# What does a nanobody need to hold a helix that is part grease, part charge?

The target is a UPF0033 domain-containing protein from Bacteria, and the sequence shown may be one domain of it.

Target sequence: MKVDRELDLRGEVCPFTFVKSKLIIEQMNIGEVLKVILDYYPSVENVPKSMKEEYQEVLAVKQIGENLWEVYIRKAR

The chemical problem is a mixed surface. The target's helix offers greasy side chains (F16, V19, L23, I24) interleaved with charged ones (K20, K22, E26), and a nearby strand repeats the mixture with R5, E6 and L7. A binder has to cover the grease without stranding the charges. The starting point was a nanobody.

Starting design: QVQLQESGGGLVQAGGSLRLSCAASGRTSSIGLMGWFRQAPGKEREFVAAIFFSTGSTKYVDSVKGRFTISRDNSKNTVYLEMNSLKPEDTAVYYCGAYGLVKRGGSILGIDEYWGQGTQVTVSS

In silico complex, binder last:
């Protein structure tokens, strides 16, 4: 999967993880993919949910280690 | 390189209103978001509201929806928090925060955080 922007949010908690993700994705072009790195489980639920409410496309949520996740979001709007 | 100055806090009766202001100075062109956060004694800092500069989009914590309104002035260097129907549980130190975009050649390298000193809001019953 092509990734156009990466945002490392390890150490961040809700809702800062969503707020920072939204700040970055608003700077991106439609069709581009943002990868967000998270180590706080409630954000793994909140960020995808909130991005869908923002009409963005959540492509994947992957656990890549103990307490480590990647969320892939395509800018759709 | 960004300084934030809050004002407008004070003591108010339950059901009352206050307007907080946050003026940004310095290298303000990099600011992508400004917002309000609060911390009550013995509690963790809580997100209250934010306004996203590129879209004008706003975000609120559920407990203040319908009561608080964040807005940005025409100069785009000052944000306000209009707080209505205040409750004793709104009592806290309110902090202005800003997220600056770190850019090079059109690429975003990161986010810088800036914080004000805080302003006390006390809501008496």
């Amino acid at each position: 999967m092509k990734v156009d922007r990466e945002l490392d949010l390890r150490g961040e908690v809700c809702p800062f993880t969503f707020v920072k993700s939204k700040l970055i994705i608003e700077q991106m072009n439609i069709g581009e993919v943002l990868k967000v790195i998270l180590d706080y489980y409630p954000s793994v639920e909140n960020v995808p949910k909130s991005m869908k409410e923002e009409y963005q496309e959540v492509l994947a949520v992957k656990q890549i280690g103990e307490n480590l996740w990647e969320v892939y979001i395509r800018k759709a709007r | 390189q960004v300084q934030l100055q809050e004002s407008g806090g004070g003591l108010v009766q339950a059901g009352g209103s206050l307007r907080l202001s946050c003026a940004a100075s310095g290298r303000t062109s990099s600011i992508g978001l400004m917002g309000w956060f609060r911390q009550a004694p013995g509690k963790e800092r809580e997100f209250v509201a934010a306004i996203f500069f590129s879209t004008g989009s706003t975000k609120y914590v559920d407990s203040v929806k319908g009561r608080f309104t964040i807005s940005r002035d025409n100069s785009k260097n000052t944000v306000y928090l209009e707080m209505n129907s205040l409750k004793p549980e709104d009592t806290a130190v309110y902090y202005c925060g800003a997220y600056g975009l770190v850019k090079r050649g059109g690429s975003i390298l990161g986010i810088d955080e800036y914080w004000g000193q805080g302003t006390q809001v006390t809501v008496s019953s």

Binder numbering is sequential along the chain, not an antibody scheme. In the starting model, the binder's framework residues F37 and F47 covered the target's F16, P15 and V19. CDR2 supplied F52 over V19, K22, L23 and E26, with S54 and T55 hydrogen bonding to E26. CDR3 laid Y99, L101, I108 and I111 along the helix, and E113 paired with K20 despite sitting close to E12. The structures are models, and whether a change helped or hurt binding is also a computed judgement, drawn from how a structure predictor rated the interface; nothing here was measured.

## 1. T to I at position 55

T55, in the binder's CDR2, hydrogen bonded to the target's E26 and rested against it. This change was predicted to be deleterious, so the template stayed as it was. I55 still touched E26 but no longer hydrogen bonded to it. A likely reason is that a purely greasy side chain is a poor partner for a carboxylate.

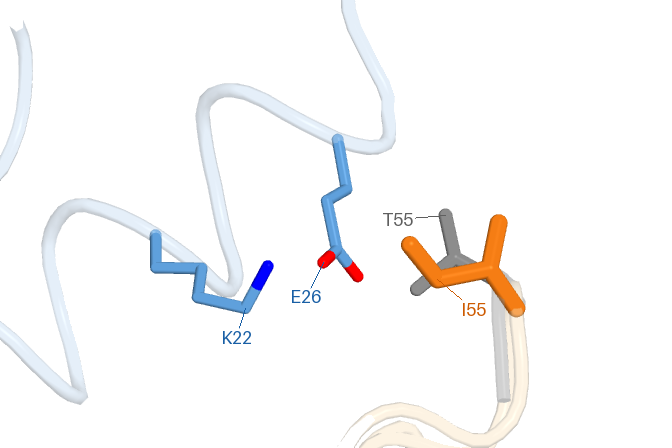
T to I at position 55, with the old side chain in gray, the new one in orange, and the target's K22 and E26 in blue. Dashes in these pictures mark polar contacts in a single prediction; the text goes by what most predictions agree on, which may be fewer bonds.

## 2. T to S at position 55, L to V at position 109

The same T55 was changed again, this time together with L109 in CDR3, which had no steady contact with the target. The pair was predicted to be beneficial and became the new template. S55 kept the hydrogen bond to E26 with less bulk, V109 still had no steady contact, and the neighboring S54 lost its own hydrogen bond to E26. The contacts don't explain the gain, and the two changes were not separated.

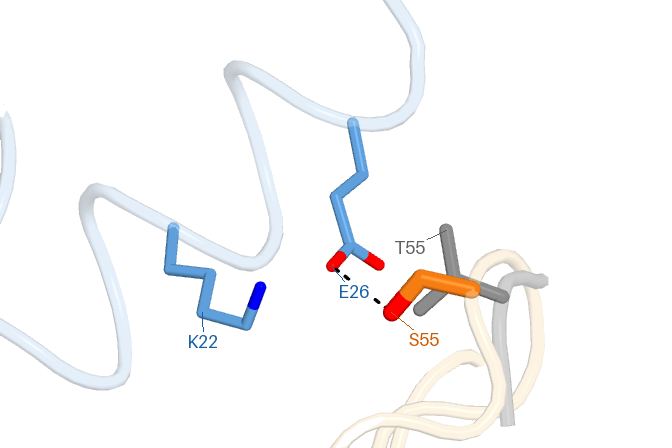
T to S at position 55, with the target's K22 and E26.

## 3. G to W at position 32

G32 sits in CDR1, where it only grazed the target's L23. Candidate 3 ranked far lower than the template in the predictions and was dropped. The model gave no reliable placement for W32, so there are no new contacts to read. Putting the largest side chain where there had been none may simply have asked for more room than this close-fitting spot had.

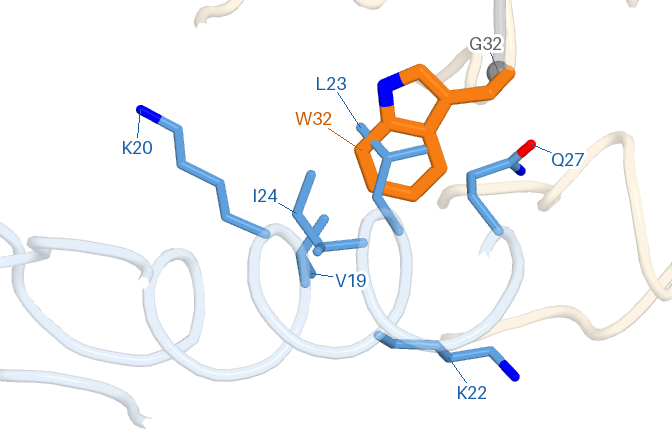
G to W at position 32, laid onto the earlier design's pose, with the target's V19, K20, K22, L23, I24 and Q27.

## 4. Y to Q at position 99, S to Y at position 107

Both residues are in CDR3. Y99 lay against V19, K20 and L23 of the target helix, while S107 had no steady contact. Together the changes were predicted to be strongly deleterious, and neither was kept. Q99 held on to K20 alone, Y107 only brushed R5, and the binder's L33 picked up V19. Losing an aromatic ring over V19 and L23 is a plausible part of the cost, though the pair cannot be split.

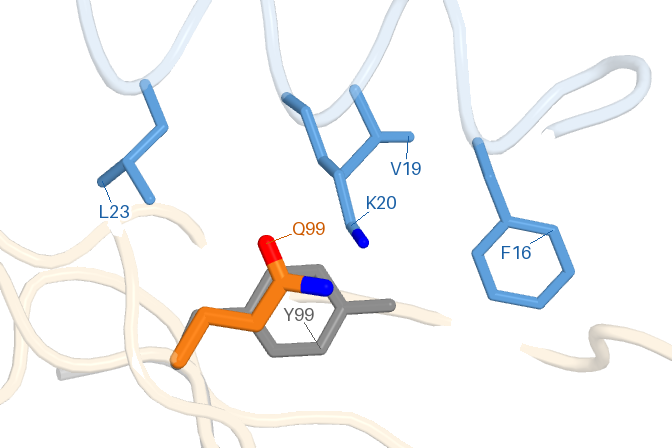
Y to Q at position 99, with the target's F16, V19, K20 and L23.

## 5. F to W at position 52

F52, in CDR2, covered V19, K22, L23 and E26. Its replacement was predicted to be beneficial, and W52 was carried forward. It kept all four contacts and added a hydrogen bond from its side chain to the backbone of V19; L33 in CDR1 now touched V19 as well. Tryptophan is both greasy and able to hydrogen bond, which probably suits a patch this mixed.

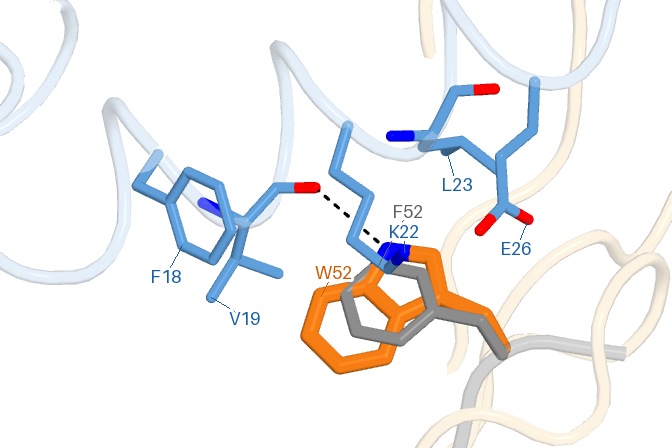
F to W at position 52, with the target's F18, V19, K22, L23 and E26.

## 6. L to R at position 33

L33 in CDR1 had just gained its contact with the target's V19. Changing it was predicted to be strongly deleterious, and the template kept its leucine. R33 could not be placed with confidence. The likely problem is a positive charge put where a greasy side chain had been meeting a greasy valine.

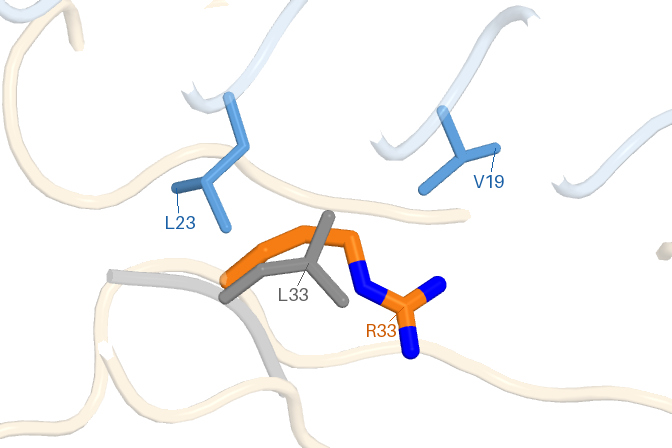
L to R at position 33, with the target's V19 and L23.

## 7. S to V at position 107

S107 in CDR3 still made no steady contact with the target. For this change the prediction was neutral, and the template was left alone. V107 did no more than graze R5, so little was gained or lost at the interface, in keeping with the result.

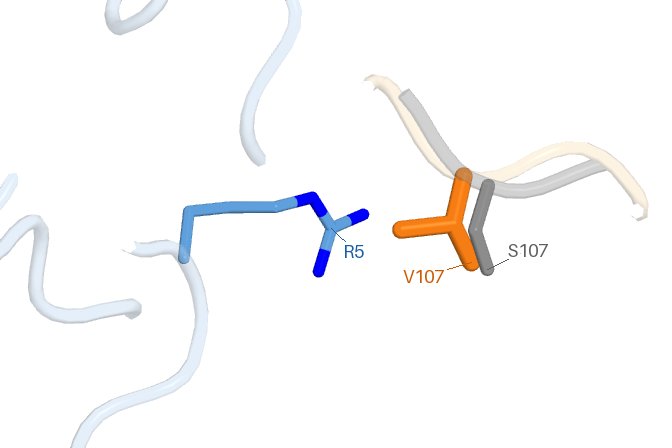
S to V at position 107, with the target's R5.

## 8. L to P at position 33, S to R at position 57, E to R at position 113

Three contacts were altered at once. L33 touched V19, S57 in CDR2 hydrogen bonded to K22, and E113 in CDR3 formed a salt bridge with K20 while lying near the like-charged E12. The trio ranked far lower by prediction and was discarded. None of the three new side chains had a reliable placement. Two arginines replacing partners of lysines would be expected to bring repulsion, but the blame cannot be divided among the three.

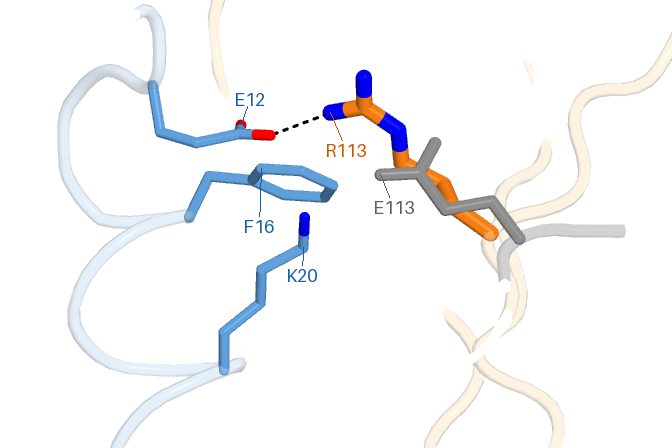
E to R at position 113, with the target's E12, F16 and K20.

## 9. I to K at position 108

By this stage I108, in CDR3, rested on the target's Q27. The change was predicted to be beneficial, and K108 joined the template. It now lay against E6 on the target's strand. Nearby, the backbone of S107 hydrogen bonded to the backbone of E6, the backbone of S55 bonded to E26, and L101 moved from L23 to I24, while Y99 also let go of L23. A positive side chain beside a glutamate is a sensible match, and probably part of the gain.

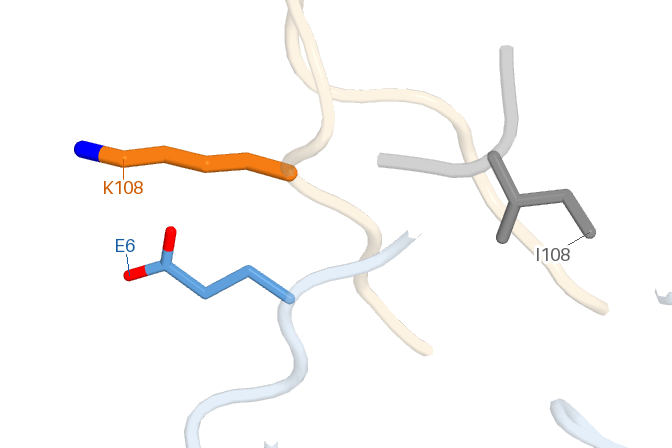
I to K at position 108, with the old binder laid onto the new pose and the target's E6.

## 10. S to I at position 54, L to E at position 101, V to R at position 102

S54 in CDR2 grazed E26, L101 in CDR3 covered I24 and Q27, and its neighbor V102 had no steady contact. As a set, these changes were predicted to be neutral, and the template did not move. I54 rested more fully on E26, E101 kept I24 and Q27 and added a salt bridge to R5, R102 touched nothing steadily, and S107 reached D4. Why the added contacts brought no predicted gain is not clear from the model.

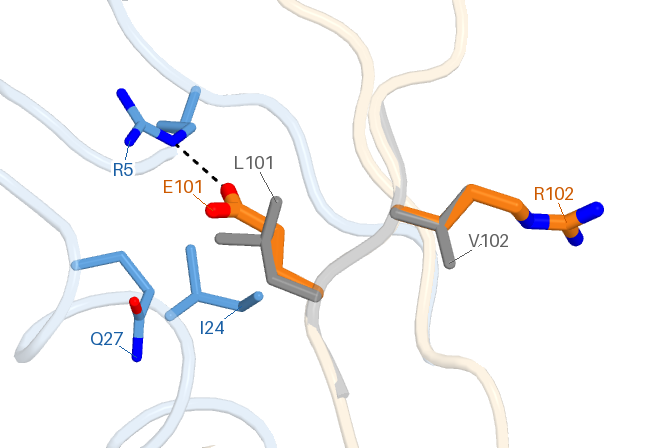
L to E at position 101 and V to R at position 102, with the target's R5, I24 and Q27.

## 11. S to V at position 54, Y to F at position 99, L to E at position 101

The starting contacts at 54 and 101 were as before, and Y99 now lay only against K20. This combination ranked higher than the template in the predictions, and all three changes were carried forward. V54 covered E26 and its backbone hydrogen bonded to it, though S55 lost its backbone bond there. F99 just brushed L23. E101 again paired with R5 while keeping I24 and Q27, and S107 touched D4. Opposite charges at E101 and R5 probably help, but candidate 10 had that pairing too, so it cannot be given the credit alone.

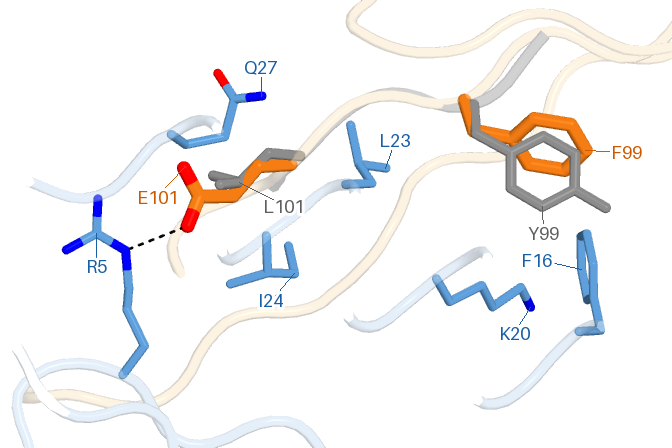
L to E at position 101 and Y to F at position 99, with the target's R5, F16, K20, L23, I24 and Q27.

## 12. S to Q at position 107

S107 now touched D4 and shared a backbone-to-backbone hydrogen bond with the target's E6. Lengthening it was predicted to be neutral, so serine stayed. Q107 kept both interactions and added contact with R5. The backbone bond does not depend on the side chain, which may be why the swap mattered so little.

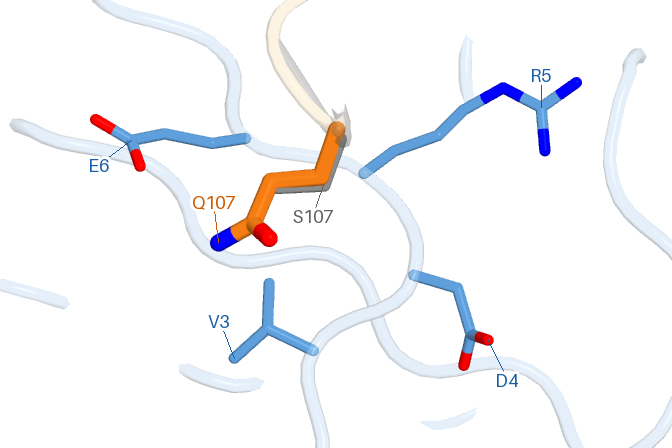
S to Q at position 107, with the target's V3, D4, R5 and E6.

## 13. G to N at position 32, E to Q at position 113

G32 grazed L23 and Q27, and E113 held its salt bridge with K20 near E12. The prediction for the pair came out neutral, and the template was unchanged. N32 covered L23 and Q27 and hydrogen bonded to Q27, Q113 exchanged the salt bridge for a hydrogen bond to K20, and the backbone of S55 regained E26. Q113 gives up an attraction to K20 but also a repulsion from E12, so the effects may have offset one another.

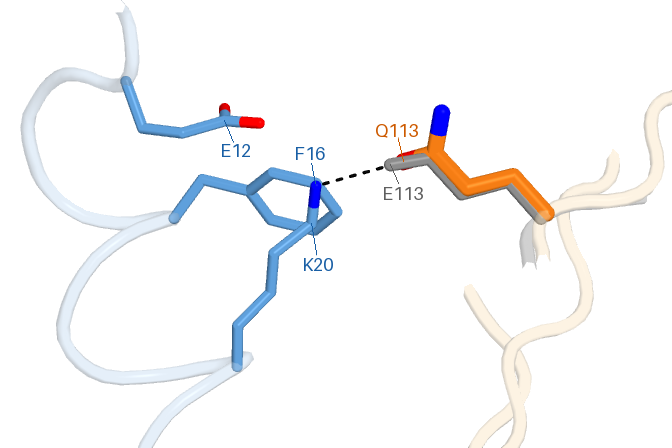
E to Q at position 113, with the target's E12, F16 and K20.

## 14. V to D at position 109

V109, without a steady contact when it first entered, now covered R5, L7 and I24 and shared a backbone-to-backbone hydrogen bond with E6. Its replacement was predicted to be deleterious, and valine was retained. D109 kept the backbone bond and I24 and gained a salt bridge to R5, but lost L7, and S107 lost D4. A charged side chain is a poor fit beside L7 and I24, which the new salt bridge apparently did not repay.

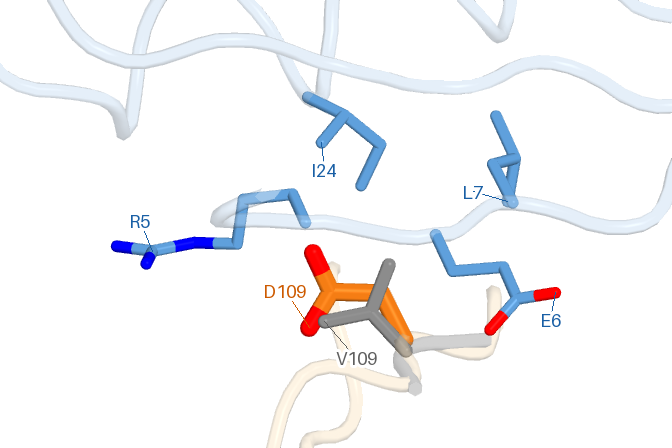
V to D at position 109, with the target's R5, E6, L7 and I24.

## 15. F to M at position 99, V to N at position 109

F99 only brushed L23, while V109 had the contacts just described. Both were changed, and the result was predicted to be strongly deleterious; the template held. M99 actually gained F16, V19 and K20, but N109 kept only L7 and lost the backbone bond to E6. Other contacts shifted too: E101 let go of Q27 and S107 of D4, while K108 hydrogen bonded to the backbone of R10. The polar side chain at 109 is a reasonable suspect, though the pair was never separated.

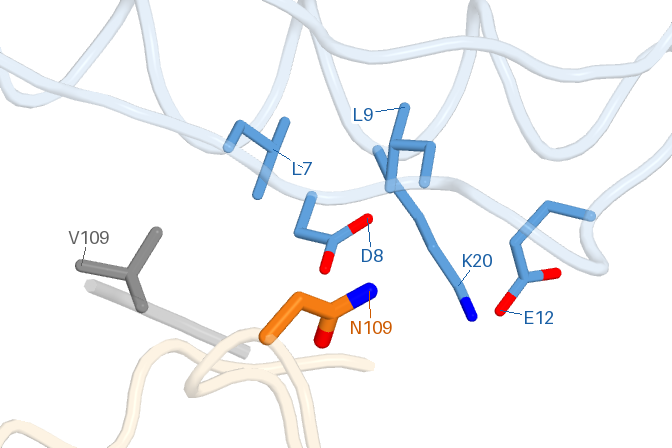
V to N at position 109, with the old binder laid onto the new pose and the target's L7, D8, L9, E12 and K20.

## 16. S to G at position 107

Here the side chain of S107, which touched D4, was removed altogether. Predicted binding was essentially neutral, and the template kept its serine. G107 lost D4 but retained the backbone-to-backbone hydrogen bond with E6. The side chain at this position seems to contribute little.

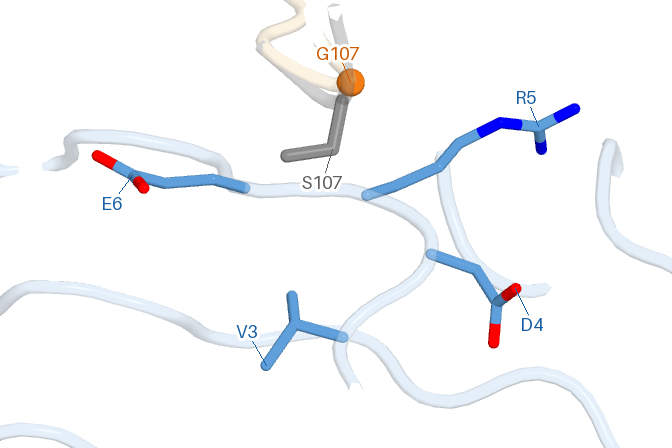
S to G at position 107, with the target's V3, D4, R5 and E6.

## 17. G to D at position 32, S to R at position 107

G32 grazed L23 and Q27; S107 touched D4 and held the backbone of E6. Changing both ranked far lower by prediction, and neither was adopted. D32 covered L23 and hydrogen bonded to Q27, but R107 had no steady contact, and the backbone bond to E6 was gone. V109 also lost R5, and E101 lost Q27. Another positive charge in a loop that works close to R5 may have been unwelcome, but the two changes cannot be told apart.

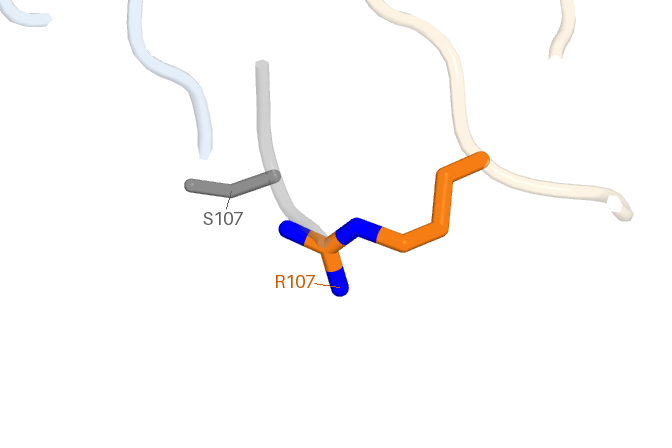
S to R at position 107, with the old binder laid onto the new pose and no target residue close enough to be drawn.

## 18. S to D at position 57

S57 in CDR2 now barely reached K22. The change was predicted to be neutral and was not carried forward. D57 formed a salt bridge with K22 but also came close to the like-charged E26 and E54. Attraction and repulsion may roughly have cancelled.

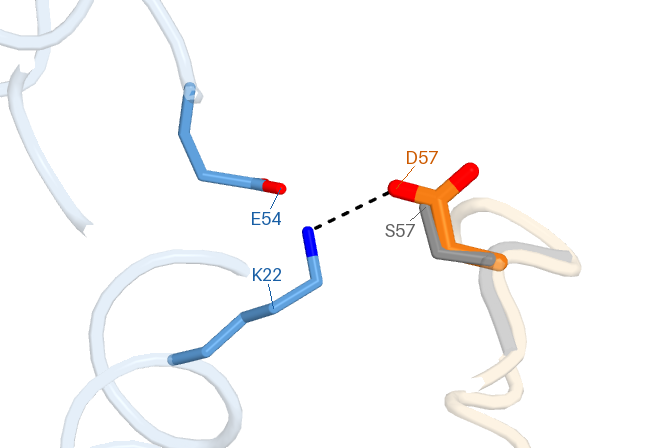
S to D at position 57, with the target's K22 and E54.

## The best design and what this target wants

The best design was the template set by candidate 11. It carries W52, V54, S55, F99, E101, K108 and V109, and it ranked far higher than the starting design in the predictions.

Final design: QVQLQESGGGLVQAGGSLRLSCAASGRTSSIGLMGWFRQAPGKEREFVAAIWFVSGSTKYVDSVKGRFTISRDNSKNTVYLEMNSLKPEDTAVYYCGAFGEVKRGGSKVGIDEYWGQGTQVTVSS

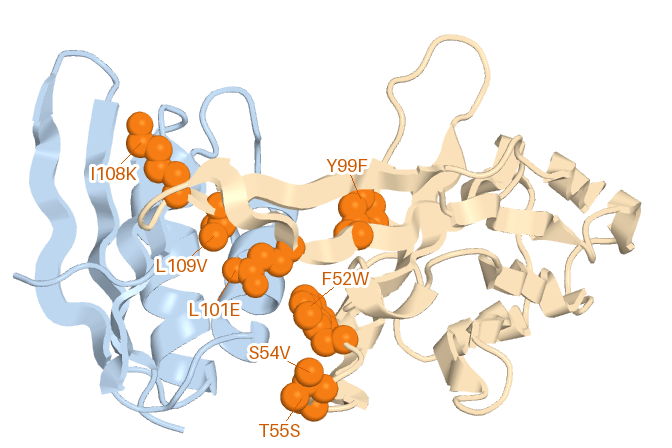
The whole final complex, with the target in pale blue, the binder in pale orange, and the side chains that differ from the start as orange spheres.

For the greasy face of the helix, the predictions favor a leucine at 33 and a tryptophan at 52. Arginine at 33 was strongly deleterious by itself, and proline there appeared only in a failed trio. F37, F47 and I111 also cover grease in the final model, but they were never varied, so their importance is presumed. An aromatic at 99 looks safer than Q or M, although both of those were judged only in pairs.

Around E26, position 55 favors a small hydroxyl side chain over isoleucine. V54 belongs to the best set, but its own share is unknown.

Facing the strand, lysine at 108, beside E6, was favored on its own. Glutamate at 101 pairs with R5, yet it appeared in one neutral set and one beneficial one, so its value is likely rather than shown. Position 109 favors valine: aspartate was deleterious even with a salt bridge to R5, and asparagine was in a pair that fared much worse.

Position 107 tolerated V, Q and G, which suggests that its backbone matters more than its side chain; Y and R there occurred only in strongly deleterious pairs. At 113, glutamate or glutamine seems acceptable opposite K20, with arginine best avoided, though neither replacement was tested alone. Position 57 accepted aspartate without benefit. Position 32 has no predicted use for tryptophan, and asparagine there brought no gain in its pair.

In short, the predictions favor grease on V19 and L23, charges matched to E6 and R5, and no charged side chain placed where a greasy contact already works.